# A minibinder against a bacterial HTH-type transcriptional regulator

The starting design was an 84-residue minibinder that laid its first two helices, and the loop between them, against a bacterial helix-turn-helix (HTH) transcriptional regulator.

Target sequence: MSLDRVFKALASEVRREILDALREGPKTTGELVMRFPDLSRFAVMQHLKVLWRARLVVSKKQGRERHNFLNPVPIRQVYERWVTKYEGLWAGALTELKRRAEAACARRGDEVHPTSPGVSLRRETRGGRT

Starting design: GKSLRQVTEEELDSVDDLYFEFVDKHPEYDNDDSPAGIAYQAAVKALEPYFAKENSPENIARVEALGEKLKAELREEFAILAAQ

Structure prediction before any mutation:
């Protein structure tokens, strides 16, 4: 399964709302259509087709009615492929930010402050305030 | 028994199944402007008004007959398209 189909499927507010509705439990196509009164059944079905092909939604006949189910596996694949790796980059940026803040505090600690007013608030409150 | 709403939904689901099974096998017709897409949209448009009609045995019989007619027409159209 190409993740391109998953990203394209998620790039629609209507399709994300369909996925949110399916978190509540399986729904028939008619039940989904009722959730979107501004859309025709055809328009909802075109969105469902995109979700089915991305395997974000799986359909199953129960009796003569078709029920649609959320399949979270492709979302987990996006999380593992992209979000966790970018979290690593973010963690590195936080480590560097912490290092800079600690270095700034060390330089301020080296300055002599014969009078250290705990409450004087001047506009130089950039990073490095204590 | 089944209500008109339930029967109408079942007929629409069957029409949906025919279209999606066809375009899965024939992705060149997987477009709302294609002959298959146009035929599917016409079938949906014919069935949808039954959601607003009176729940009566007469209307149930009408939507069942219409559904069978529309599915037969879709099967014939899709067979013609598949042979091209």
């Amino acid at each position: 399964m190409s993740l391109d189909r998953v990203f394209k499927a998620l790039a629609s507010e209507v399709r994300r709302e369909i996925l949110d509705a399916l978190r509540e439990g399986p729904k028939t196509t008619g039940e989904l259509v009722m959730r979107f009164p501004d859309l025709s059944r055809f328009a909802v079905m075109q969105h469902l087709k995109v979700l089915w092909r991305a395997r974000l939604v799986v359909s199953k006949k129960q009796g003569r009615e078709r029920h649609n189910f959320l399949n979270p596996v492709p979302i987990r694949q996006v999380y593992e492929r992209w979000v966790t790796k970018y979290e690593g980059l973010w963690a590195g940026a936080l480590t560097e930010l912490k290092r800079r803040a600690e270095a700034a505090c060390a330089r301020r600690g080296d300055e002599v402050h014969p009078t250290s007013p705990g409450v004087s608030l001047r506009r130089e409150t950039r990073g490095g305030r204590t | 028994g089944k209500s008109l709403r339930q029967v109408t939904e079942e007929e629409l689901d069957s029409v949906d199944d025919l279209y999606f099974e066809f375009v899965d096998k024939h992705p060149e017709y997987d477009n709302d402007d294609s002959p298959a897409g146009i035929a599917y949209q016409a079938a949906v448009k014919a069935l949808e008004p039954y959601f607003a009609k009176e729940n009566s045995p007469e209307n149930i019989a009408r939507v069942e007959a219409l559904g069978e007619k529309l599915k037969a027409e879709l099967r014939e159209e899709f067979a013609i398209l598949a042979a091209q």

Helix 1 presented a row of acidic side chains to the target's basic R41, K61, R64 and R66, while its F20 rested on target M45, K49 and W52. The loop and helix 2 gathered around target F42, and helix 2 also reached R41. All structures and changes in binding described here were predicted by computation, not measured.

## Around target R41 and F42

The first mutant, L12E in helix 1, had weaker predicted binding than the starting design. Leucine had lain against target R41, and with glutamate the binder could no longer be placed reliably. Although an acid can pair with arginine, this position probably needed a nonpolar surface against the arginine's long side chain.

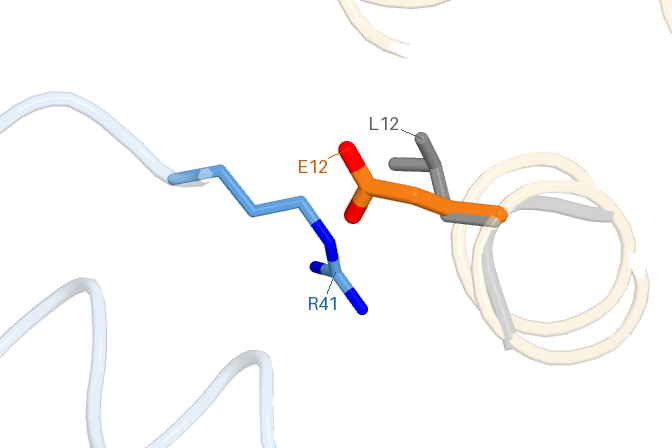
L12E, overlaid on the earlier pose beside target R41, with the old side chain in gray, the new one in orange and the target in blue. The close-ups each come from a single predicted structure, whose polar contacts are dashed; the description keeps to bonds found in a majority of the models.

Combining E11M in helix 1 with Y40R in helix 2 lowered predicted affinity. E11 had formed a salt bridge with target R64, and Y40 had packed against target F42, but the mutant had no dependable pose. Either losing the ion pair or bringing another positive charge to a basic surface could have been responsible.

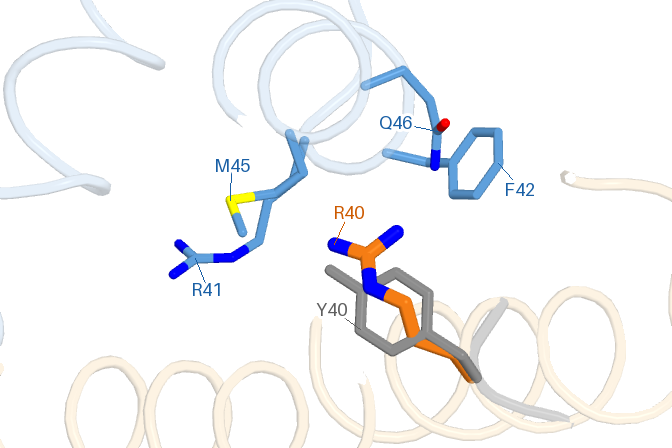
Y40R, overlaid on the earlier pose, with target R41, F42, M45 and Q46.

R5G, early in helix 1, left predicted binding about the same. The arginine had only grazed target M34, and glycine made no lasting contact, so there was apparently little to lose.

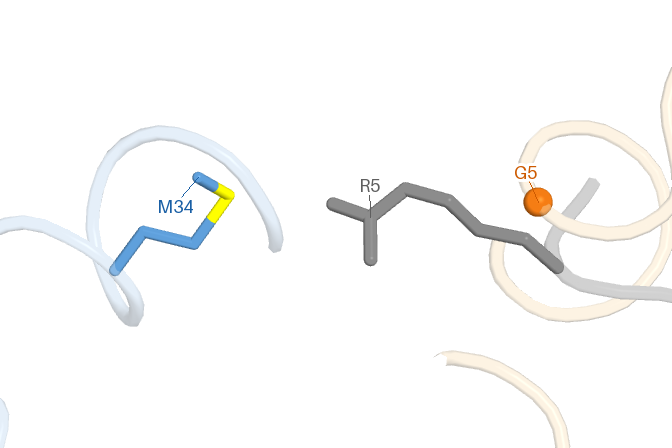
R5G beside target M34.

With E48N in helix 2, predicted binding was weaker. The glutamate had hydrogen-bonded to the backbone of target R41, and the mutant's placement was uncertain. The shorter, neutral asparagine may have been unable to keep that bond. The starting design remained the current lead.

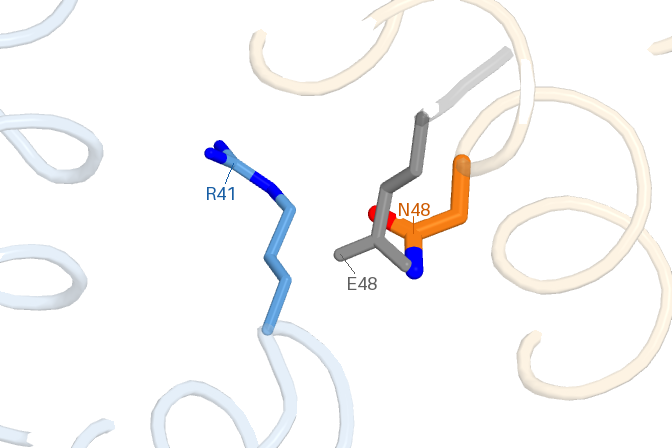
E48N beside target R41.

## Helix 1, from the target's strands to its M45 patch

D13S in helix 1 made predicted binding much stronger and gave a new current lead. Aspartate had formed a salt bridge with target R41, packed against target R66 and hydrogen-bonded to its backbone. Serine only brushed target R41, K61, R64, E65 and R66. These lighter contacts did not explain the gain, though a small, neutral side chain may have fitted a crowded site with less cost in shedding water.

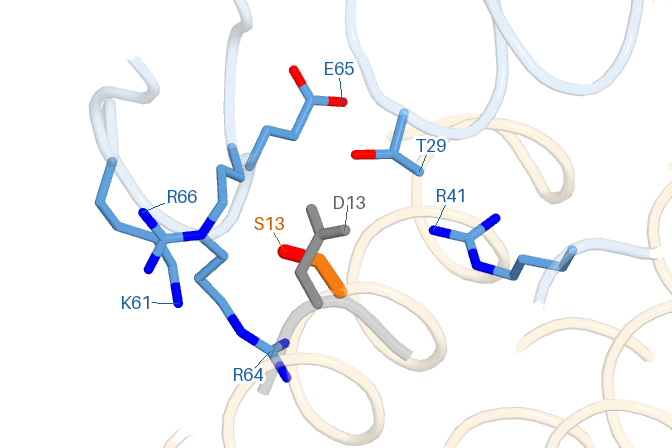
D13S among target T29, R41, K61, R64, E65 and R66.

A mutant carrying S13Q and the helix 2 edit V44Y had lower predicted affinity. Glutamine, like serine, made only glancing contacts. Where valine had rested on target R41, tyrosine hydrogen-bonded to it and packed against target F42. The binder shifted, gaining contacts elsewhere but pulling its Y19 and D32 off F42. Added bulk at either position may have unseated it.

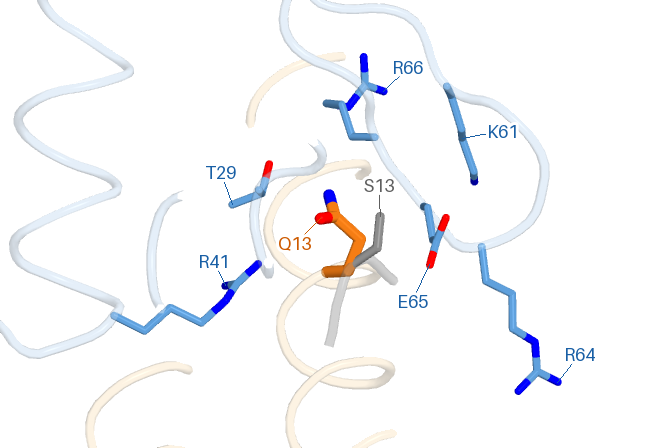
S13Q among target T29, R41, K61, R64, E65 and R66.

Predicted affinity was much higher with F20L, farther along helix 1, and the edit was carried forward. Leucine touched the same target residues as phenylalanine, namely M45, K49 and W52, while binder S13 gained a hydrogen bond to the backbone of target R64. The smaller hydrophobic side chain perhaps let the whole helix settle more snugly.

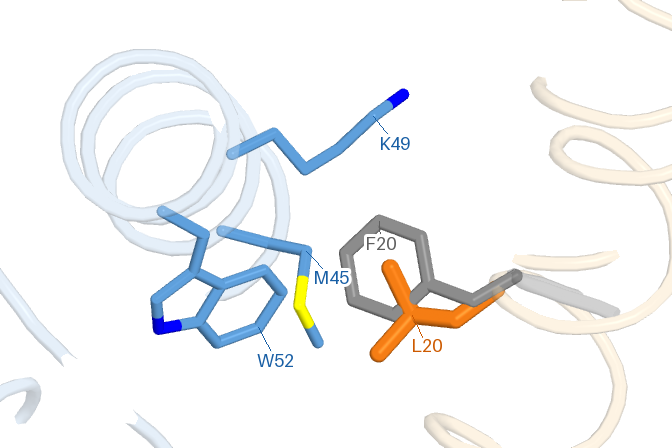
F20L against target M45, K49 and W52.

## The margins of the R41 and F42 contacts

Together, L12Y and E48P made predicted binding much weaker. Tyrosine kept leucine's packing against target R41, whereas proline gave up what had become a faint contact with that residue. Binder Y19 left target F42, although new contacts formed elsewhere. Proline may have disturbed helix 2, but its effect could not be separated from that of the larger ring at position 12.

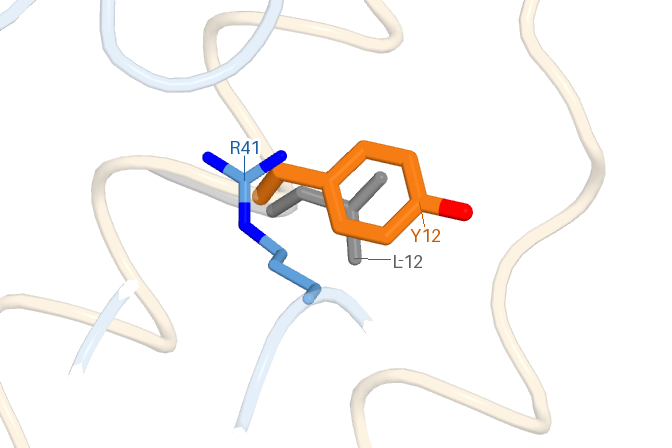
L12Y beside target R41.

The helix 1 edit E9D lowered predicted affinity. Glutamate had reached the backbone of target G30 with a hydrogen bond and target R41 with a salt bridge. Aspartate, one carbon shorter, made neither and sat near target E65. The charge had plausibly moved from a place where it had partners to one where it was repelled.

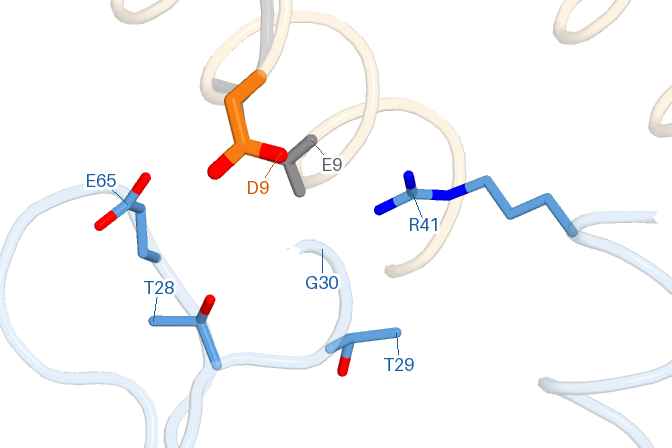
E9D with target T28, T29, G30, R41 and E65.

Two helix 2 edits, Q41E and E48L, jointly weakened predicted binding. Binder position 41 still packed against target F42, and leucine lost E48's light touch on target R41. Contacts with target M45 and Q46 appeared, but binder S13 lost its bond to the backbone of target R64. That loss may have mattered, though neither edit could be blamed alone.

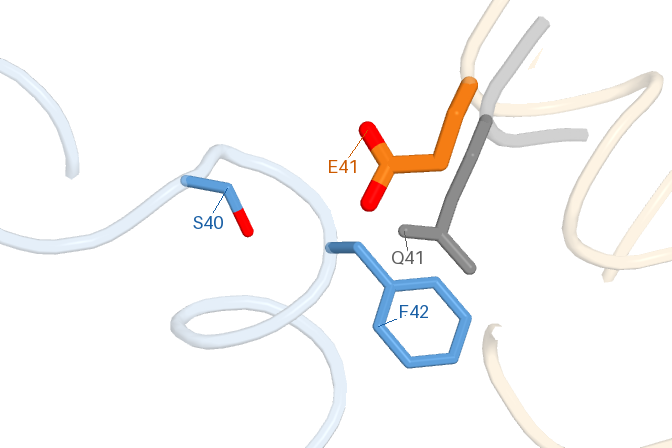
Q41E beside target S40 and F42.

Pairing E9N with the loop edit D32A raised predicted affinity, and both joined D13S and F20L in the current lead. Asparagine gave up glutamate's bonds and only skimmed target G30 and E65, while alanine stayed against target F42 as aspartate had. Binder Y19 and Y40 gained packing on target M45, binder D30 hydrogen-bonded to target Q46, and binder E10 was no longer close to the like-charged E65. Removing an acid near E65 or beside the F42 ring could have helped, but neither edit was tested singly.

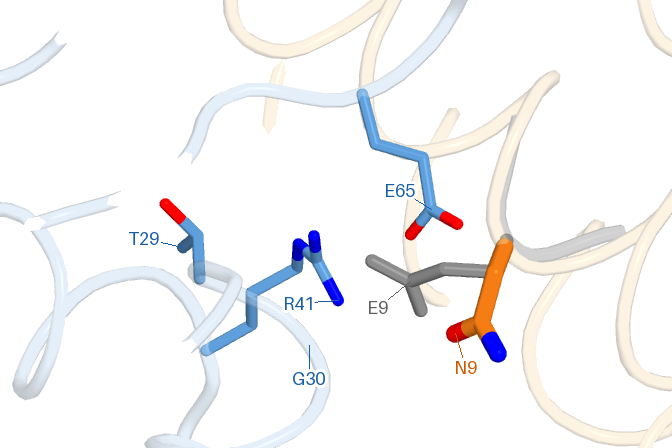
E9N with target T29, G30, R41 and E65.

## Helix 1 between target R41 and the K61–R66 stretch

With D16M in helix 1, predicted affinity fell sharply. Aspartate had made a salt bridge to target R41 while packing against target M45, and the methionine mutant found no reliable pose. Methionine can pack but cannot form an ion pair, which suggested that the charge helped anchor the binder.

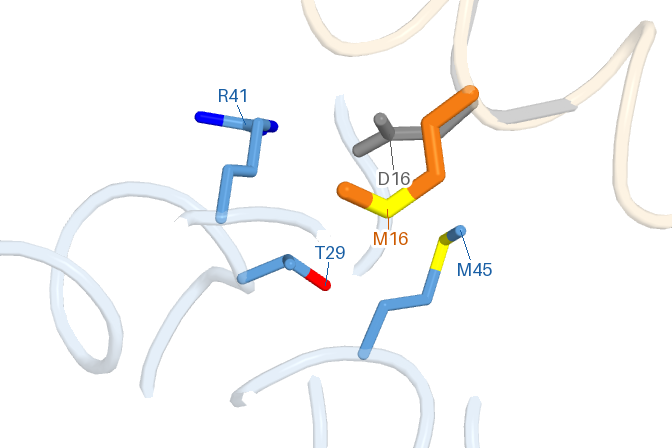
D16M, overlaid on the earlier pose, with target T29, R41 and M45.

The mutant combining N9V and S13N showed much weaker predicted binding. In the current lead, S13 hydrogen-bonded to target K61 and the backbones of R64 and R66, and packed against E65. Asparagine replaced this network with fleeting contacts. Valine kept only N9's faint contact with E65, and binder Y19 came off target M45. The lost network was a likely cause, although valine, which suits helices poorly, may have contributed.

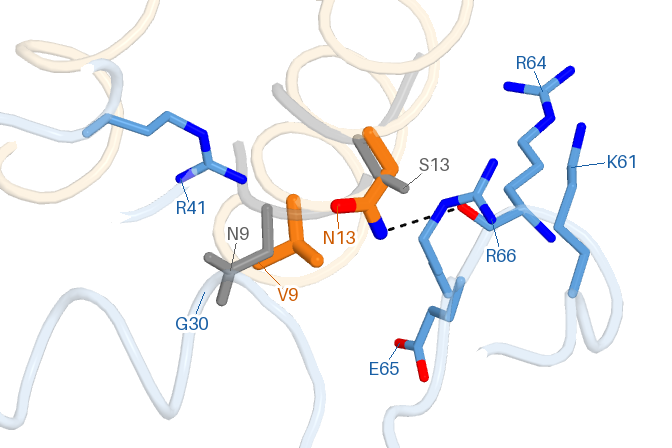
S13N and N9V with target G30, R41, K61, R64, E65 and R66.

S13W alone left predicted affinity much lower. Tryptophan lay against target R64 and E65 but made none of serine's hydrogen bonds. A large ring apparently could not substitute for a small hydroxyl tucked against the target backbone.

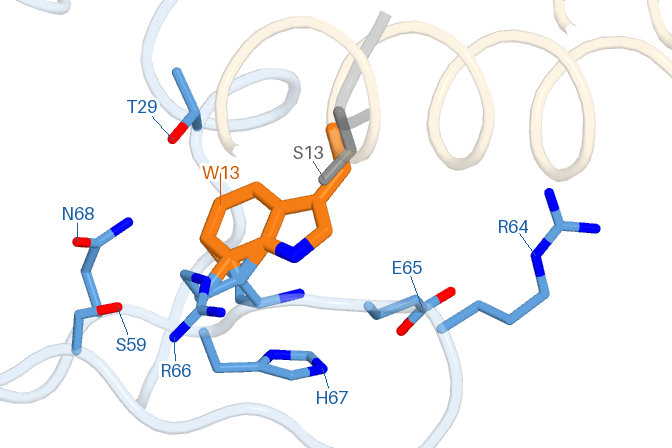
S13W with target residues including R64, E65 and R66.

N9S made no appreciable difference to predicted binding and was not kept. Serine turned asparagine's light contact with target E65 into a hydrogen bond. However, binder S13 lost its bond to target K61, and binder E10 drew close to the like-charged E65, so gains and losses may have cancelled.

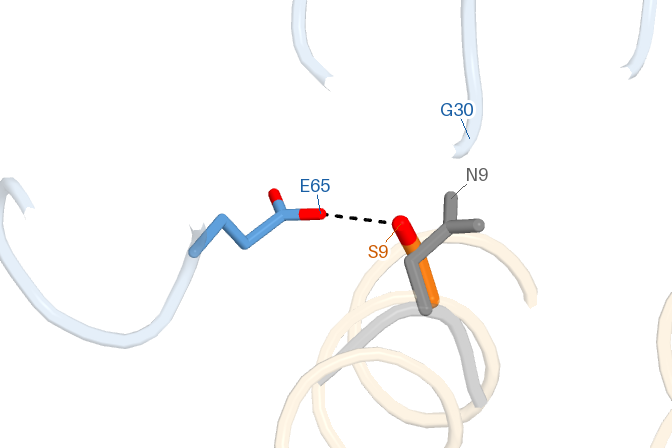
N9S beside target G30 and E65.

Predicted binding was far weaker after L12P. Proline still touched target R41 as leucine had, and binder N9 gained a hydrogen bond to target R64. Meanwhile, binder E10 came off R64 and binder S13 lost its bond to target K61. Lacking a backbone amide hydrogen, proline probably distorted helix 1 and displaced its neighbours.

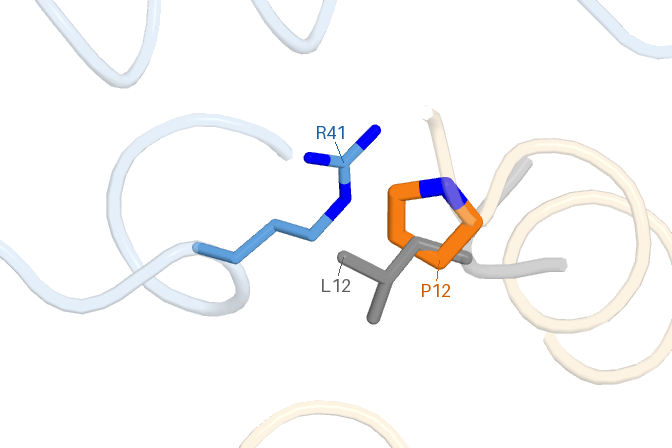
L12P beside target R41.

## The flanks of the interface

E10W in helix 1 left predicted affinity essentially unchanged. Glutamate had packed against target R64, and tryptophan covered both R64 and E65. Binder K2 was no longer near the like-charged R64, but binder S13 lost its bond to the backbone of target R66. The extra surface brought no evident net benefit, and E10 was retained.

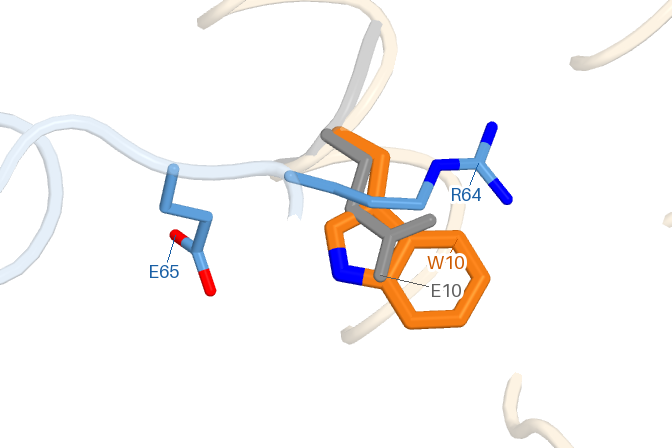
E10W beside target R64 and E65.

The loop edit A32R gave about the same predicted binding as the current lead and was not adopted. Arginine rested on target F42 just as alanine had, perhaps using its hydrocarbon stem while leaving its charge in water.

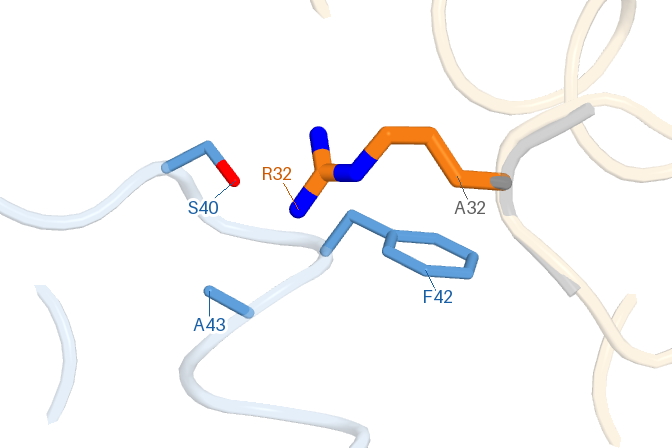
A32R with target S40, F42 and A43.

In helix 1, E11F together with L20F lowered predicted affinity. In this background, neither glutamate nor phenylalanine at position 11 held a steady contact with the target. Phenylalanine at position 20 kept target M45 and K49 but lost leucine's contact with W52, and binder Y19 and Y40 slipped off M45. The earlier F20L result pointed to position 20 as the likelier cause, without excluding an effect of E11F.

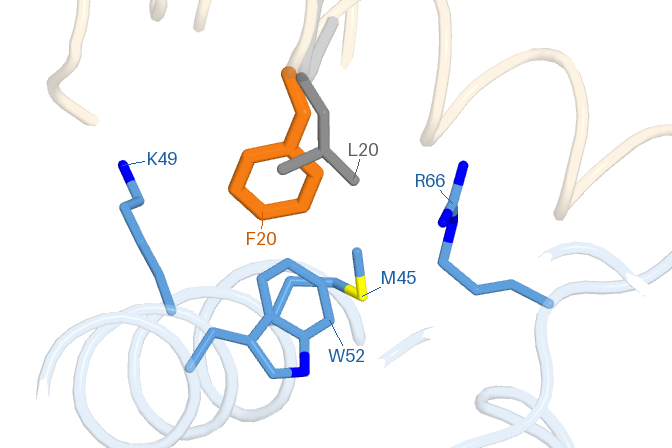
L20F with target M45, K49, W52 and R66.

## The interface as a whole

The best design carried E9N, D13S, F20L and D32A. Its predicted binding was much stronger than that of the starting design, and its interface was modelled with confidence.

Final design: GKSLRQVTNEELSSVDDLYLEFVDKHPEYDNADSPAGIAYQAAVKALEPYFAKENSPENIARVEALGEKLKAELREEFAILAAQ

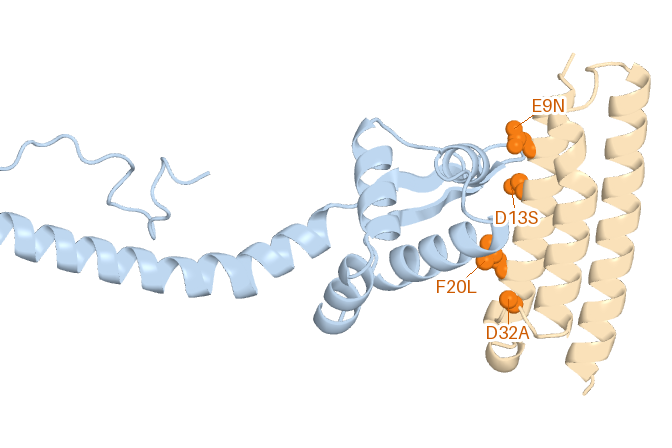
The final complex, with the target in pale blue, the binder in pale orange and the side chains that differ from the start as orange spheres.

The predictions favored a binder anchored by helix 1, with a small serine at position 13 bonding to the target's K61–R66 stretch, and leucine rather than phenylalanine at position 20 on target M45, K49 and W52. Target R41 was best met by a nonpolar L12 and an acidic D16. Binder D17 and D30 supplied further salt bridges, while Y19, Y40 and Q41 surrounded target F42, although none of these was tested alone. Neutral residues at binder positions 9 and 32 were favored as a pair, and positions 5, 10 and 32 tolerated quite different side chains.

The predictions disfavored bulk or an acid at position 13, glutamate or proline at 12, aspartate at 9, methionine in place of the acid at 16, and asparagine in place of E48. Basic as this target surface was, they favored negative charge only at particular positions, with close-fitting neutral side chains in between.